Researcher: The target is an alpha-D-phosphohexomutase alpha/beta/alpha domain-containing protein from Thermus.

Target sequence: MGLEEDLRELHPLPHPLFYGVDPDPKPENLPTLLVLMKAVEPPAVGFALDGDADRLSVVLPGGEVMPPDRVLKALEEALKGKEVQGDGQGRYLFPWYLPEPDPFLAALLLMGKLL

Starting nanobody, numbered sequentially along the chain: DVQLVESGGGLVQAGGSLRVSCAASGRTSSILLVGWFRQAPGKEREFVAAIRWSDDRTYYADSVKGRFTISRDSAKNTVYLQMNSLKPEDTAVYYCAAIARPPGAPSGGLAILAYWGQGTQVTVSS

A model of the two together, with the target as the first chain:
Amino acid sequence: MGLEEDLRELHPLPHPLFYGVDPDPKPENLPTLLVLMKAVEPPAVGFALDGDADRLSVVLPGGEVMPPDRVLKALEEALKGKEVQGDGQGRYLFPWYLPEPDPFLAALLLMGKLL
Amino acid sequence: DVQLVESGGGLVQAGGSLRVSCAASGRTSSILLVGWFRQAPGKEREFVAAIRWSDDRTYYADSVKGRFTISRDSAKNTVYLQMNSLKPEDTAVYYCAAIARPPGAPSGGLAILAYWGQGTQVTVSS
Repeated sequence: MGLEEDLRELHPLPHPLFYGVDPDPKPENLPTLLVLMKAVEPPAVGFALDGDADRLSVVLPGGEVMPPDRVLKALEEALKGKEVQGDGQGRYLFPWYLPEPDPFLAALLLMGKLL
Repeated sequence: DVQLVESGGGLVQAGGSLRVSCAASGRTSSILLVGWFRQAPGKEREFVAAIRWSDDRTYYADSVKGRFTISRDSAKNTVYLQMNSLKPEDTAVYYCAAIARPPGAPSGGLAILAYWGQGTQVTVSS
């Protein structure tokens, strides 16, 4: 709670609020982020990574976990035709870059698209 | 905390060149990725370019590939966007953005924070 308030004060809107506590970023495994995103004023987006930092969960204002197929569509739109692949489990690959997941590039693109 | 300040925008004729800069300050050692976005009046914000802090790997939108170059000066914590062969369609406010590790990250998980600059206007006239 105190860290979340400090982060909000240090990072004026719009910016994502997120907090990962579990290496498997499913809705059942993201309770702190979900509670925060239910209270946050738009525009905002929350991000959580798994312990290996290859899966990304995206949480919208109101606490909705954005389904991987909708995340993939948002990434495709942000890239305007440059390829992105998703495995349906929160891994997003940019084949013109490397055949490995890149959750940081994905998060940057999503903040630009959704905020 | 990370602050980003853009500079270097201005008016340039089509076919010309301009360099915009993004100076980062504060917890700059926590930066993972810095990118540029742009927004023209009445249009959605779009991705332009990004550079990864660990190895200087670069990413470009197709609309700017071959014309724009992103780079950084690690000693100055500054990211540059060199824009060549400018077109009127490049007219926009250019925003710097960063993804960084939060202070005091919790055990058992990773989080990331996003930061925006205030933007710098680039106007390309014919």

Modeller: All structures and effects on binding here are computed by a model, not measured.

Researcher: The first round is R57->S in the binder's CDR2, where the arginine rests against target Y97. What happens?

Modeller: It scores about level with the starting design, which remains the current lead. Serine still touches target Y97 and hydrogen-bonds to it, so the long, charged side chain seems dispensable here.

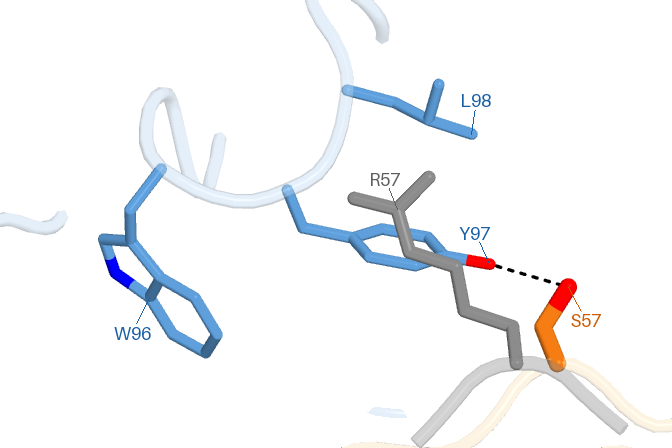
R57->S near target W96, Y97 and L98, with the old side chain gray, the new one orange and target residues blue. Each close-up shows one of several predicted models, with close polar atoms joined by dashes; the discussion ignores those that don't recur across predictions.

Researcher: What about G35->L with R52->K? In CDR1, G35 only grazes target L108; in CDR2, R52 contacts target Y97 and forms a salt bridge with D102.

Modeller: This binder is far less likely to bind, by the model. It has no reliable predicted placement, so contacts cannot explain the drop, and either mutation could be responsible.

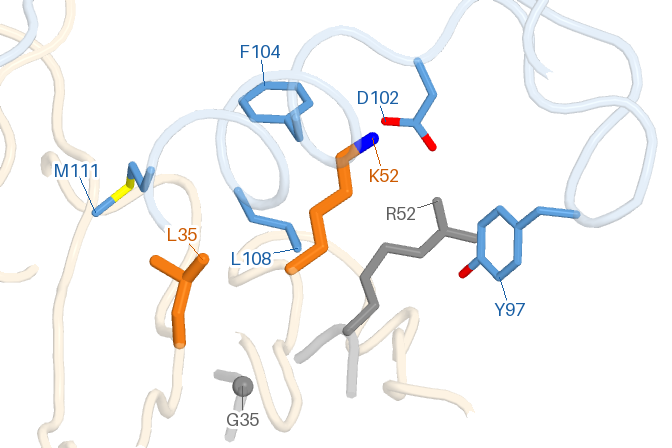
R52->K and G35->L with target Y97, D102, F104 and L108.

Researcher: In CDR3, I112 lies against target F47, L49 and F104. How does I112->F fare?

Modeller: The modelled interaction gets much stronger, making this the current lead. The binder shifts, and F112 touches target L49 while its backbone hydrogen-bonds to that of target F47. Binder L33, F37 and F47 gain contacts with target F104, M111 and L108 respectively, although R52 and Y59 lose their polar links to target D102. The aromatic ring probably helps seat CDR3 along the target's strand.

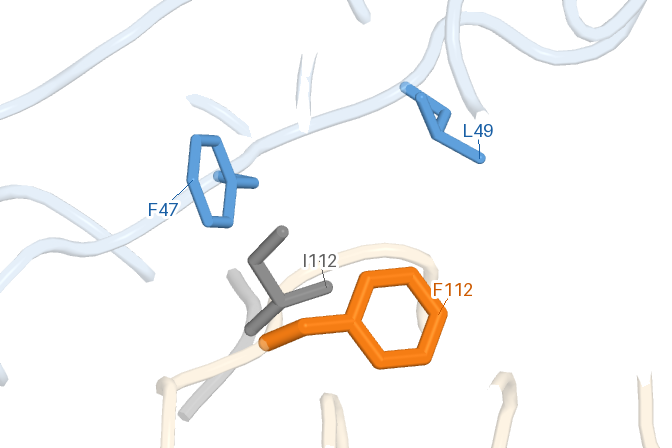
I112->F beside target F47 and L49, with the old binder overlaid on the new pose.

Researcher: CDR3's A105 has no consistent contact with the target. What does A105->L do?

Modeller: It scores below the current lead and is dropped. The leucine reaches target T32, but that added contact does not explain the decline.

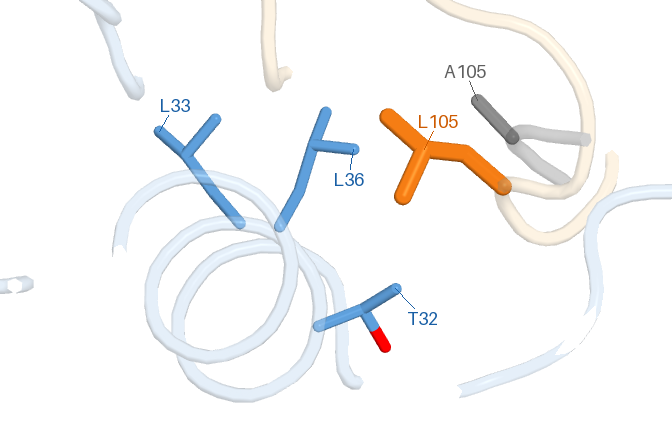
A105->L near target T32, L33 and L36.

Researcher: Next come L32->Y in CDR1 and P102->A in CDR3. The leucine touches target F104, and the proline target L36.

Modeller: The modelled interaction weakens. Y32 still meets target F104, but A102 hardly reaches target L36, and the binder moves, separating its F37 from target M111. A bulkier ring or a loop loosened by losing proline could be the cause.

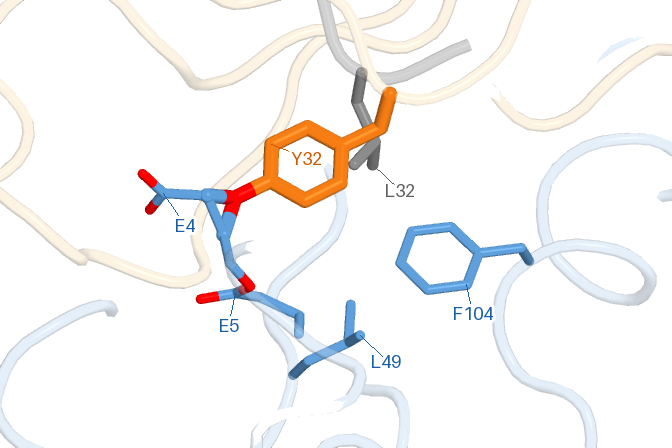
L32->Y with target E4, E5, L49 and F104.

Researcher: And G109->R, at a CDR3 glycine with no lasting target contact?

Modeller: That falls far below the current lead. Arginine reaches target D24, D50 and G51, but the binder shifts, and its F37, Y59 and I99 lose contact with target M111, L108 and F47 respectively. Approaching acidic residues apparently does not repay the lost hydrophobic packing, and the loop may need glycine's flexibility.

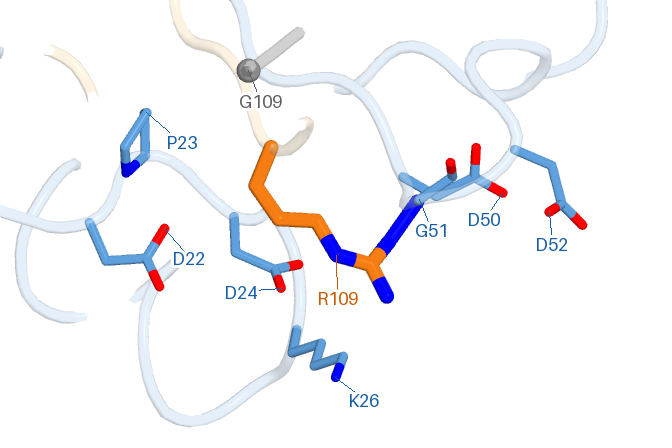
G109->R near target D24, D50 and G51, with the old binder overlaid on the new pose.

Researcher: CDR2's Y59 sits against target Y97, L105 and L108. What comes of Y59->L?

Modeller: By the model, binding becomes far less likely. The binder adopts a different pose, with L59 touching target W96, Y97 and L105 but not L108. The broad tyrosine ring probably holds this patch in a way leucine cannot.

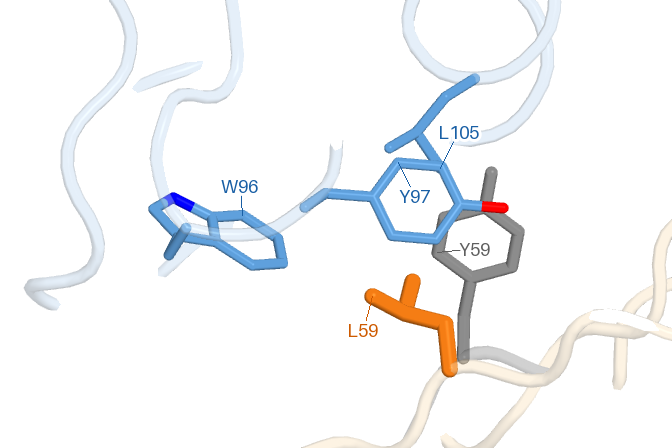
Y59->L with target W96, Y97 and L105, the old binder overlaid on the new pose.

Researcher: Take I99->F with F112->V, both in CDR3. I99 touches target F47, A107 and M111, while F112 has its backbone bond to target F47 and contact with L49.

Modeller: The modelled interaction is much weaker. F99 keeps only target A107 and M111, and V112 has no stable contact. As the binder shifts, its A114 also loses a backbone hydrogen bond to target V45. CDR3 seems to come away from the strand, though the two mutations share the blame.

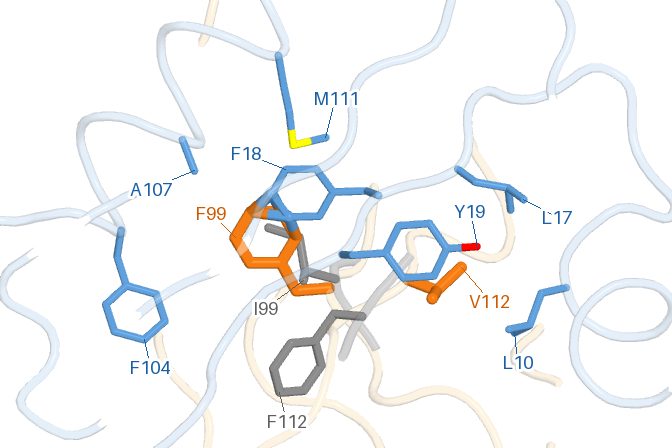
I99->F and F112->V near target F104, A107 and M111, with the old binder overlaid on the new pose.

Researcher: Suppose I99->F comes with P106->S instead. That CDR3 proline has no regular target contact.

Modeller: This pair scores below the current lead, which stays. F99 touches target A107, L108 and M111 but again loses target F47, while S106 just brushes target N29. The binder moves and its L32 leaves target F104. Phenylalanine may fit poorly at 99, though it is never tried alone.

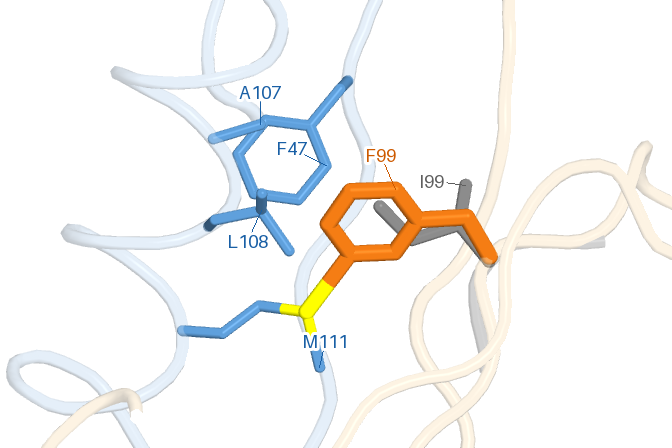
I99->F with target F47, A107, L108 and M111, the old binder overlaid on the new pose.

Researcher: What about S30->G, R57->K and A105->L together? Neither S30 in CDR1 nor A105 has a consistent target contact, and in the current lead R57 forms a salt bridge with target D102.

Modeller: The result is far more likely to bind, by the model, and all three mutations are carried forward. G30 has no steady contact, K57 only skims target Y97, L98 and D102, and L105 lies against target T32 and L36. Binder Y59 regains its hydrogen bond to target D102, and binder A97 meets target M111. Perhaps replacing arginine frees the aspartate for Y59. Since A105->L alone scored lower, its effect may depend on its companions, and no single mutation gets the credit.

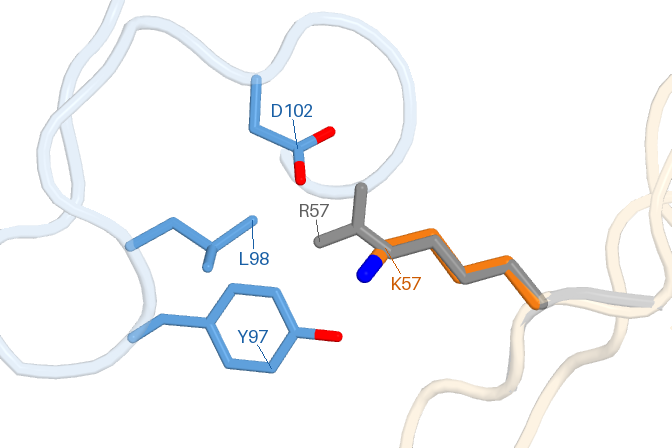
R57->K near target Y97, L98 and D102, with the old binder overlaid on the new pose.

Researcher: CDR3's L113 now leans on target L36. How does L113->P do?

Modeller: It scores far below the current lead. Proline touches target M111 instead, the binder shifts, and its Y59 loses packing with target D102 and F104. Proline has a shorter reach and restricts the backbone, which may disturb the neighbouring strand pairing.

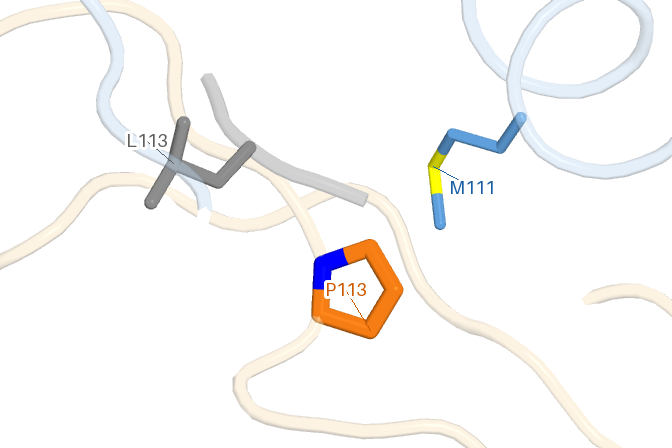
L113->P beside target M111, with the old binder overlaid on the new pose.

Researcher: And L113->G, at that same leucine against target L36?

Modeller: Again the modelled interaction gets much weaker. Glycine makes no stable contact, and in the shifted pose binder F47 and A50 leave target L108, while binder F37 leaves M111. With both a rigid and a flexible replacement scoring poorly, the missing leucine side chain is the likely common cause.

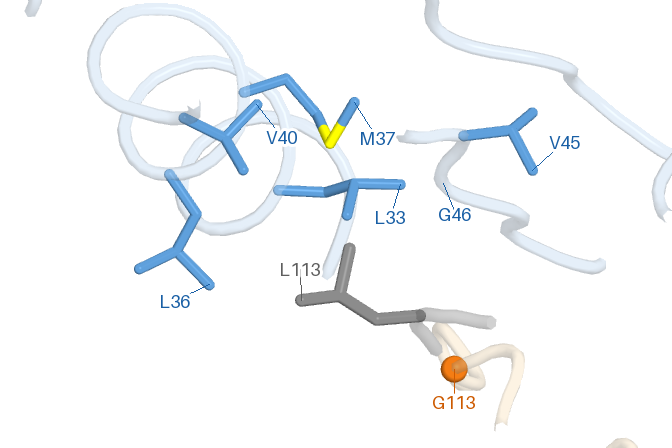
L113->G near target L33, L36, M37 and V40.

Researcher: Now V34->M with K57->Y. CDR1's V34 has no lasting target contact, and K57 lightly touches target Y97, L98 and D102.

Modeller: This scores above the current lead and replaces it. Y57 lies against target Y97 and hydrogen-bonds to it, and binder L105 gains target L33. Tyrosine's ring and hydroxyl plausibly suit an aromatic neighbour, but M34, though still without target contact, could contribute from within the binder.

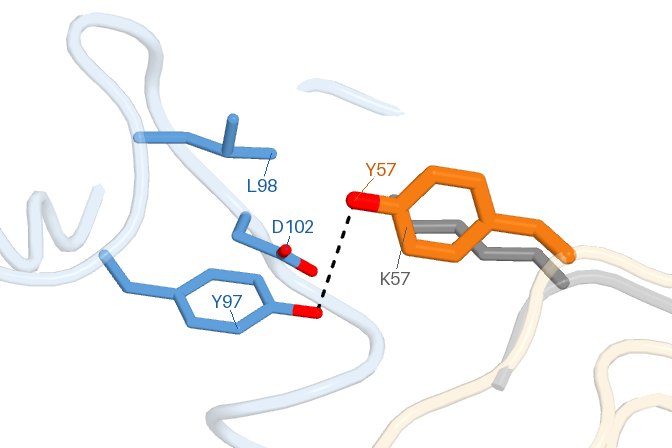
K57->Y with target Y97, L98 and D102.

Researcher: Consider L110->I and A114->H in CDR3. L110 touches target L49 and pairs with its backbone; A114 pairs with the backbone of target V45 and touches M111.

Modeller: The model makes this binder far less likely to bind. I110 keeps the leucine's contacts. H114 touches target A44, V45, M111 and L115 and bonds to V45's backbone, but the backbone-to-backbone pairing is gone. Binder Y57 also loses its hydrogen bond to target Y97. Histidine may be too bulky here, although isoleucine's branching could matter too.

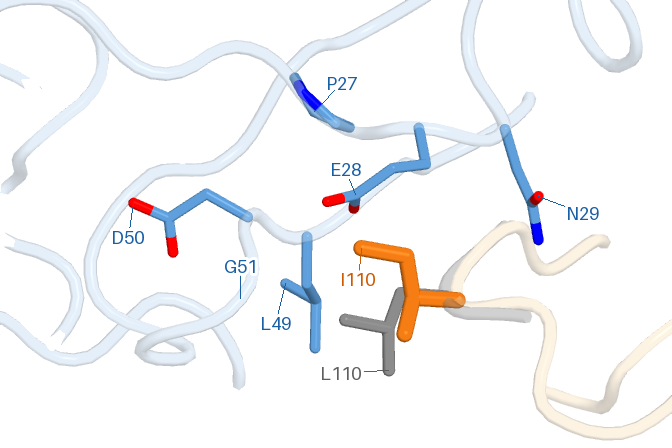
L110->I near target N29, L49 and D50.

Researcher: What if L110, on target L49, becomes charged through L110->D, alongside L32->M, where the leucine meets target F104?

Modeller: The modelled interaction is essentially unchanged, so the current lead stays. M32 still contacts target F104. D110 keeps the backbone bond to target L49, and now touches target P27, E28 and N29, hydrogen-bonding to the latter two. These polar contacts may offset the lost leucine packing.

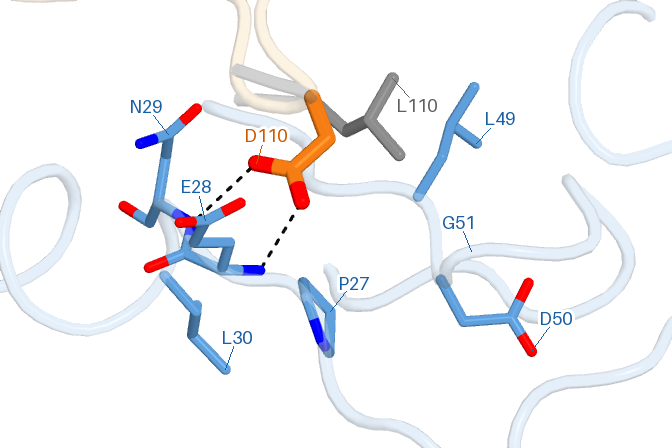
L110->D with target P27, E28, N29 and L49.

Researcher: How about Y57->N with L113->F? Y57 has its contact and hydrogen bond with target Y97, and L113 touches target L36.

Modeller: Together they score below the current lead. N57 keeps the hydrogen bond without the packing, while F113 meets target L33, M37 and V40 rather than L36. Either the lost ring at 57 or the added bulk at 113 might account for it.

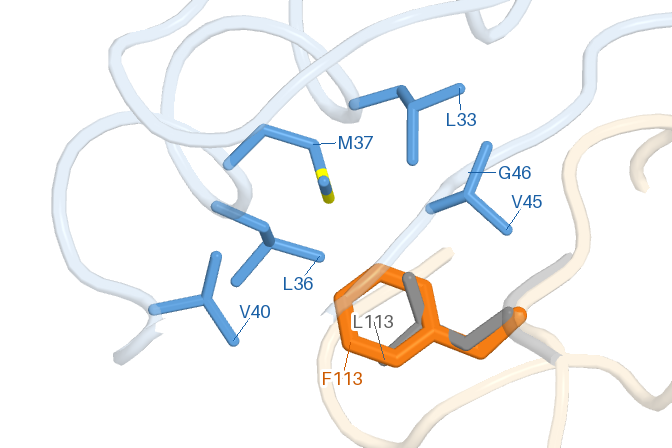
L113->F among target L33, L36, M37 and V40.

Researcher: Next are L33->V, I99->L and L105->A. Binder L33, in CDR1, touches target F104 and L108; I99 touches target F47, A107, L108 and M111; and L105 touches target T32, L33 and L36.

Modeller: Binding becomes less likely, by the model. V33 scarcely reaches target L108, L99 retains only target F47 and M111, and A105 merely grazes target T32 and L36. Hydrophobic packing thins at each site, which probably explains the decline without singling out a mutation.

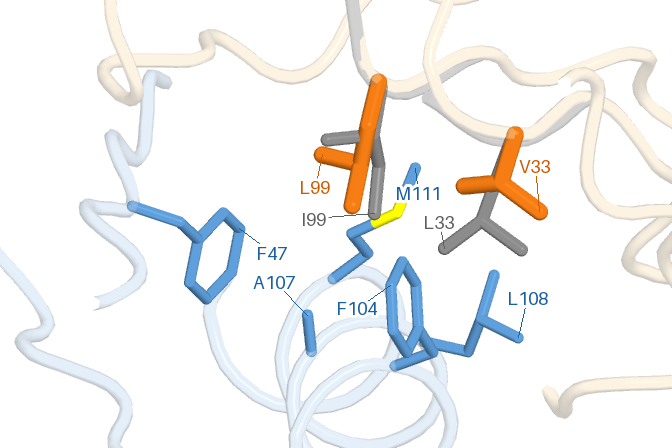
I99->L and L33->V with target F47, F104, A107, L108 and M111.

Researcher: What does F112->Q do, where F112 pairs with the backbone of target F47 and touches L49?

Modeller: The modelled interaction weakens greatly. Glutamine preserves the backbone bond but loses target L49, and binder Y57 loses its hydrogen bond to target Y97. Backbone pairing alone seems insufficient. Since isoleucine also scored far below phenylalanine, the position probably favors a large aromatic side chain.

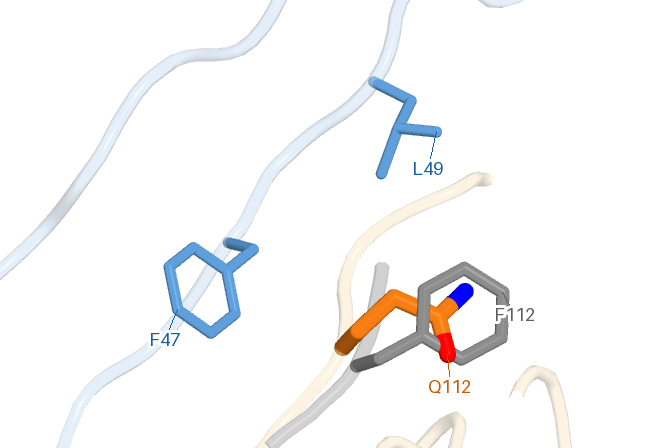
F112->Q beside target F47 and L49.

Researcher: Which design is best overall?

Modeller: The one carrying S30->G, V34->M, R57->Y, A105->L and I112->F. It scores far above the start, with a confidently predicted interface.

Its sequence: DVQLVESGGGLVQAGGSLRVSCAASGRTSGILLMGWFRQAPGKEREFVAAIRWSDDYTYYADSVKGRFTISRDSAKNTVYLQMNSLKPEDTAVYYCAAIARPPGLPSGGLAFLAYWGQGTQVTVSS

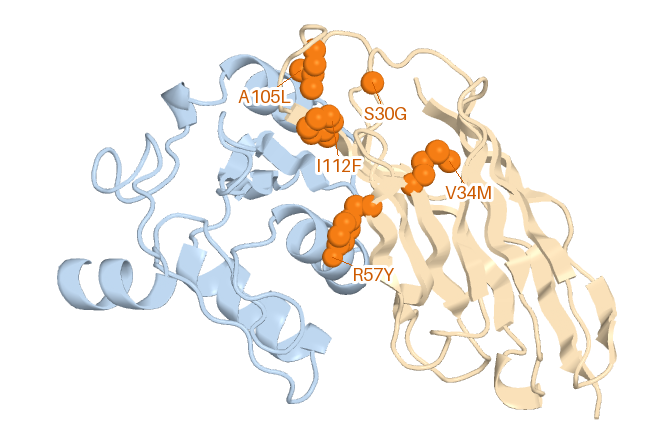
The whole final complex, with the target pale blue, the binder pale orange and side chains that differ from the start as orange spheres.

Researcher: So what does this target want from a binder?

Modeller: The predictions favor CDR3 running along the target's strand, with binder 110, 112 and 114 making backbone hydrogen bonds to target L49, F47 and V45. Phenylalanine is preferred at 112, leucine at 113 and probably a small residue at 114, while 110 can accept aspartate, at least alongside M32.

They also favor hydrophobic cover for two target helices. Binder L32, L33, I99 and framework F37, F47 and W116 cover the one bearing target F104, L108 and M111. Binder P102, L113 and L105 meet the one bearing target L36, though L105 appears in a better design only with other mutations. In CDR2, tyrosine at 59 matters, touching target Y97 and L108 and hydrogen-bonding to D102. Position 57 is more tolerant, with tyrosine in the best design. Binder E44 and D62 add salt bridges to target K80 and K82, but are untested.

The predictions argue against proline or glycine at binder 113, glutamine at 112, leucine at 59 and arginine at 109, and less certainly against extra bulk at 99 or 114. New contacts seem to count for little when they displace the strand pairing or the hydrophobic packing.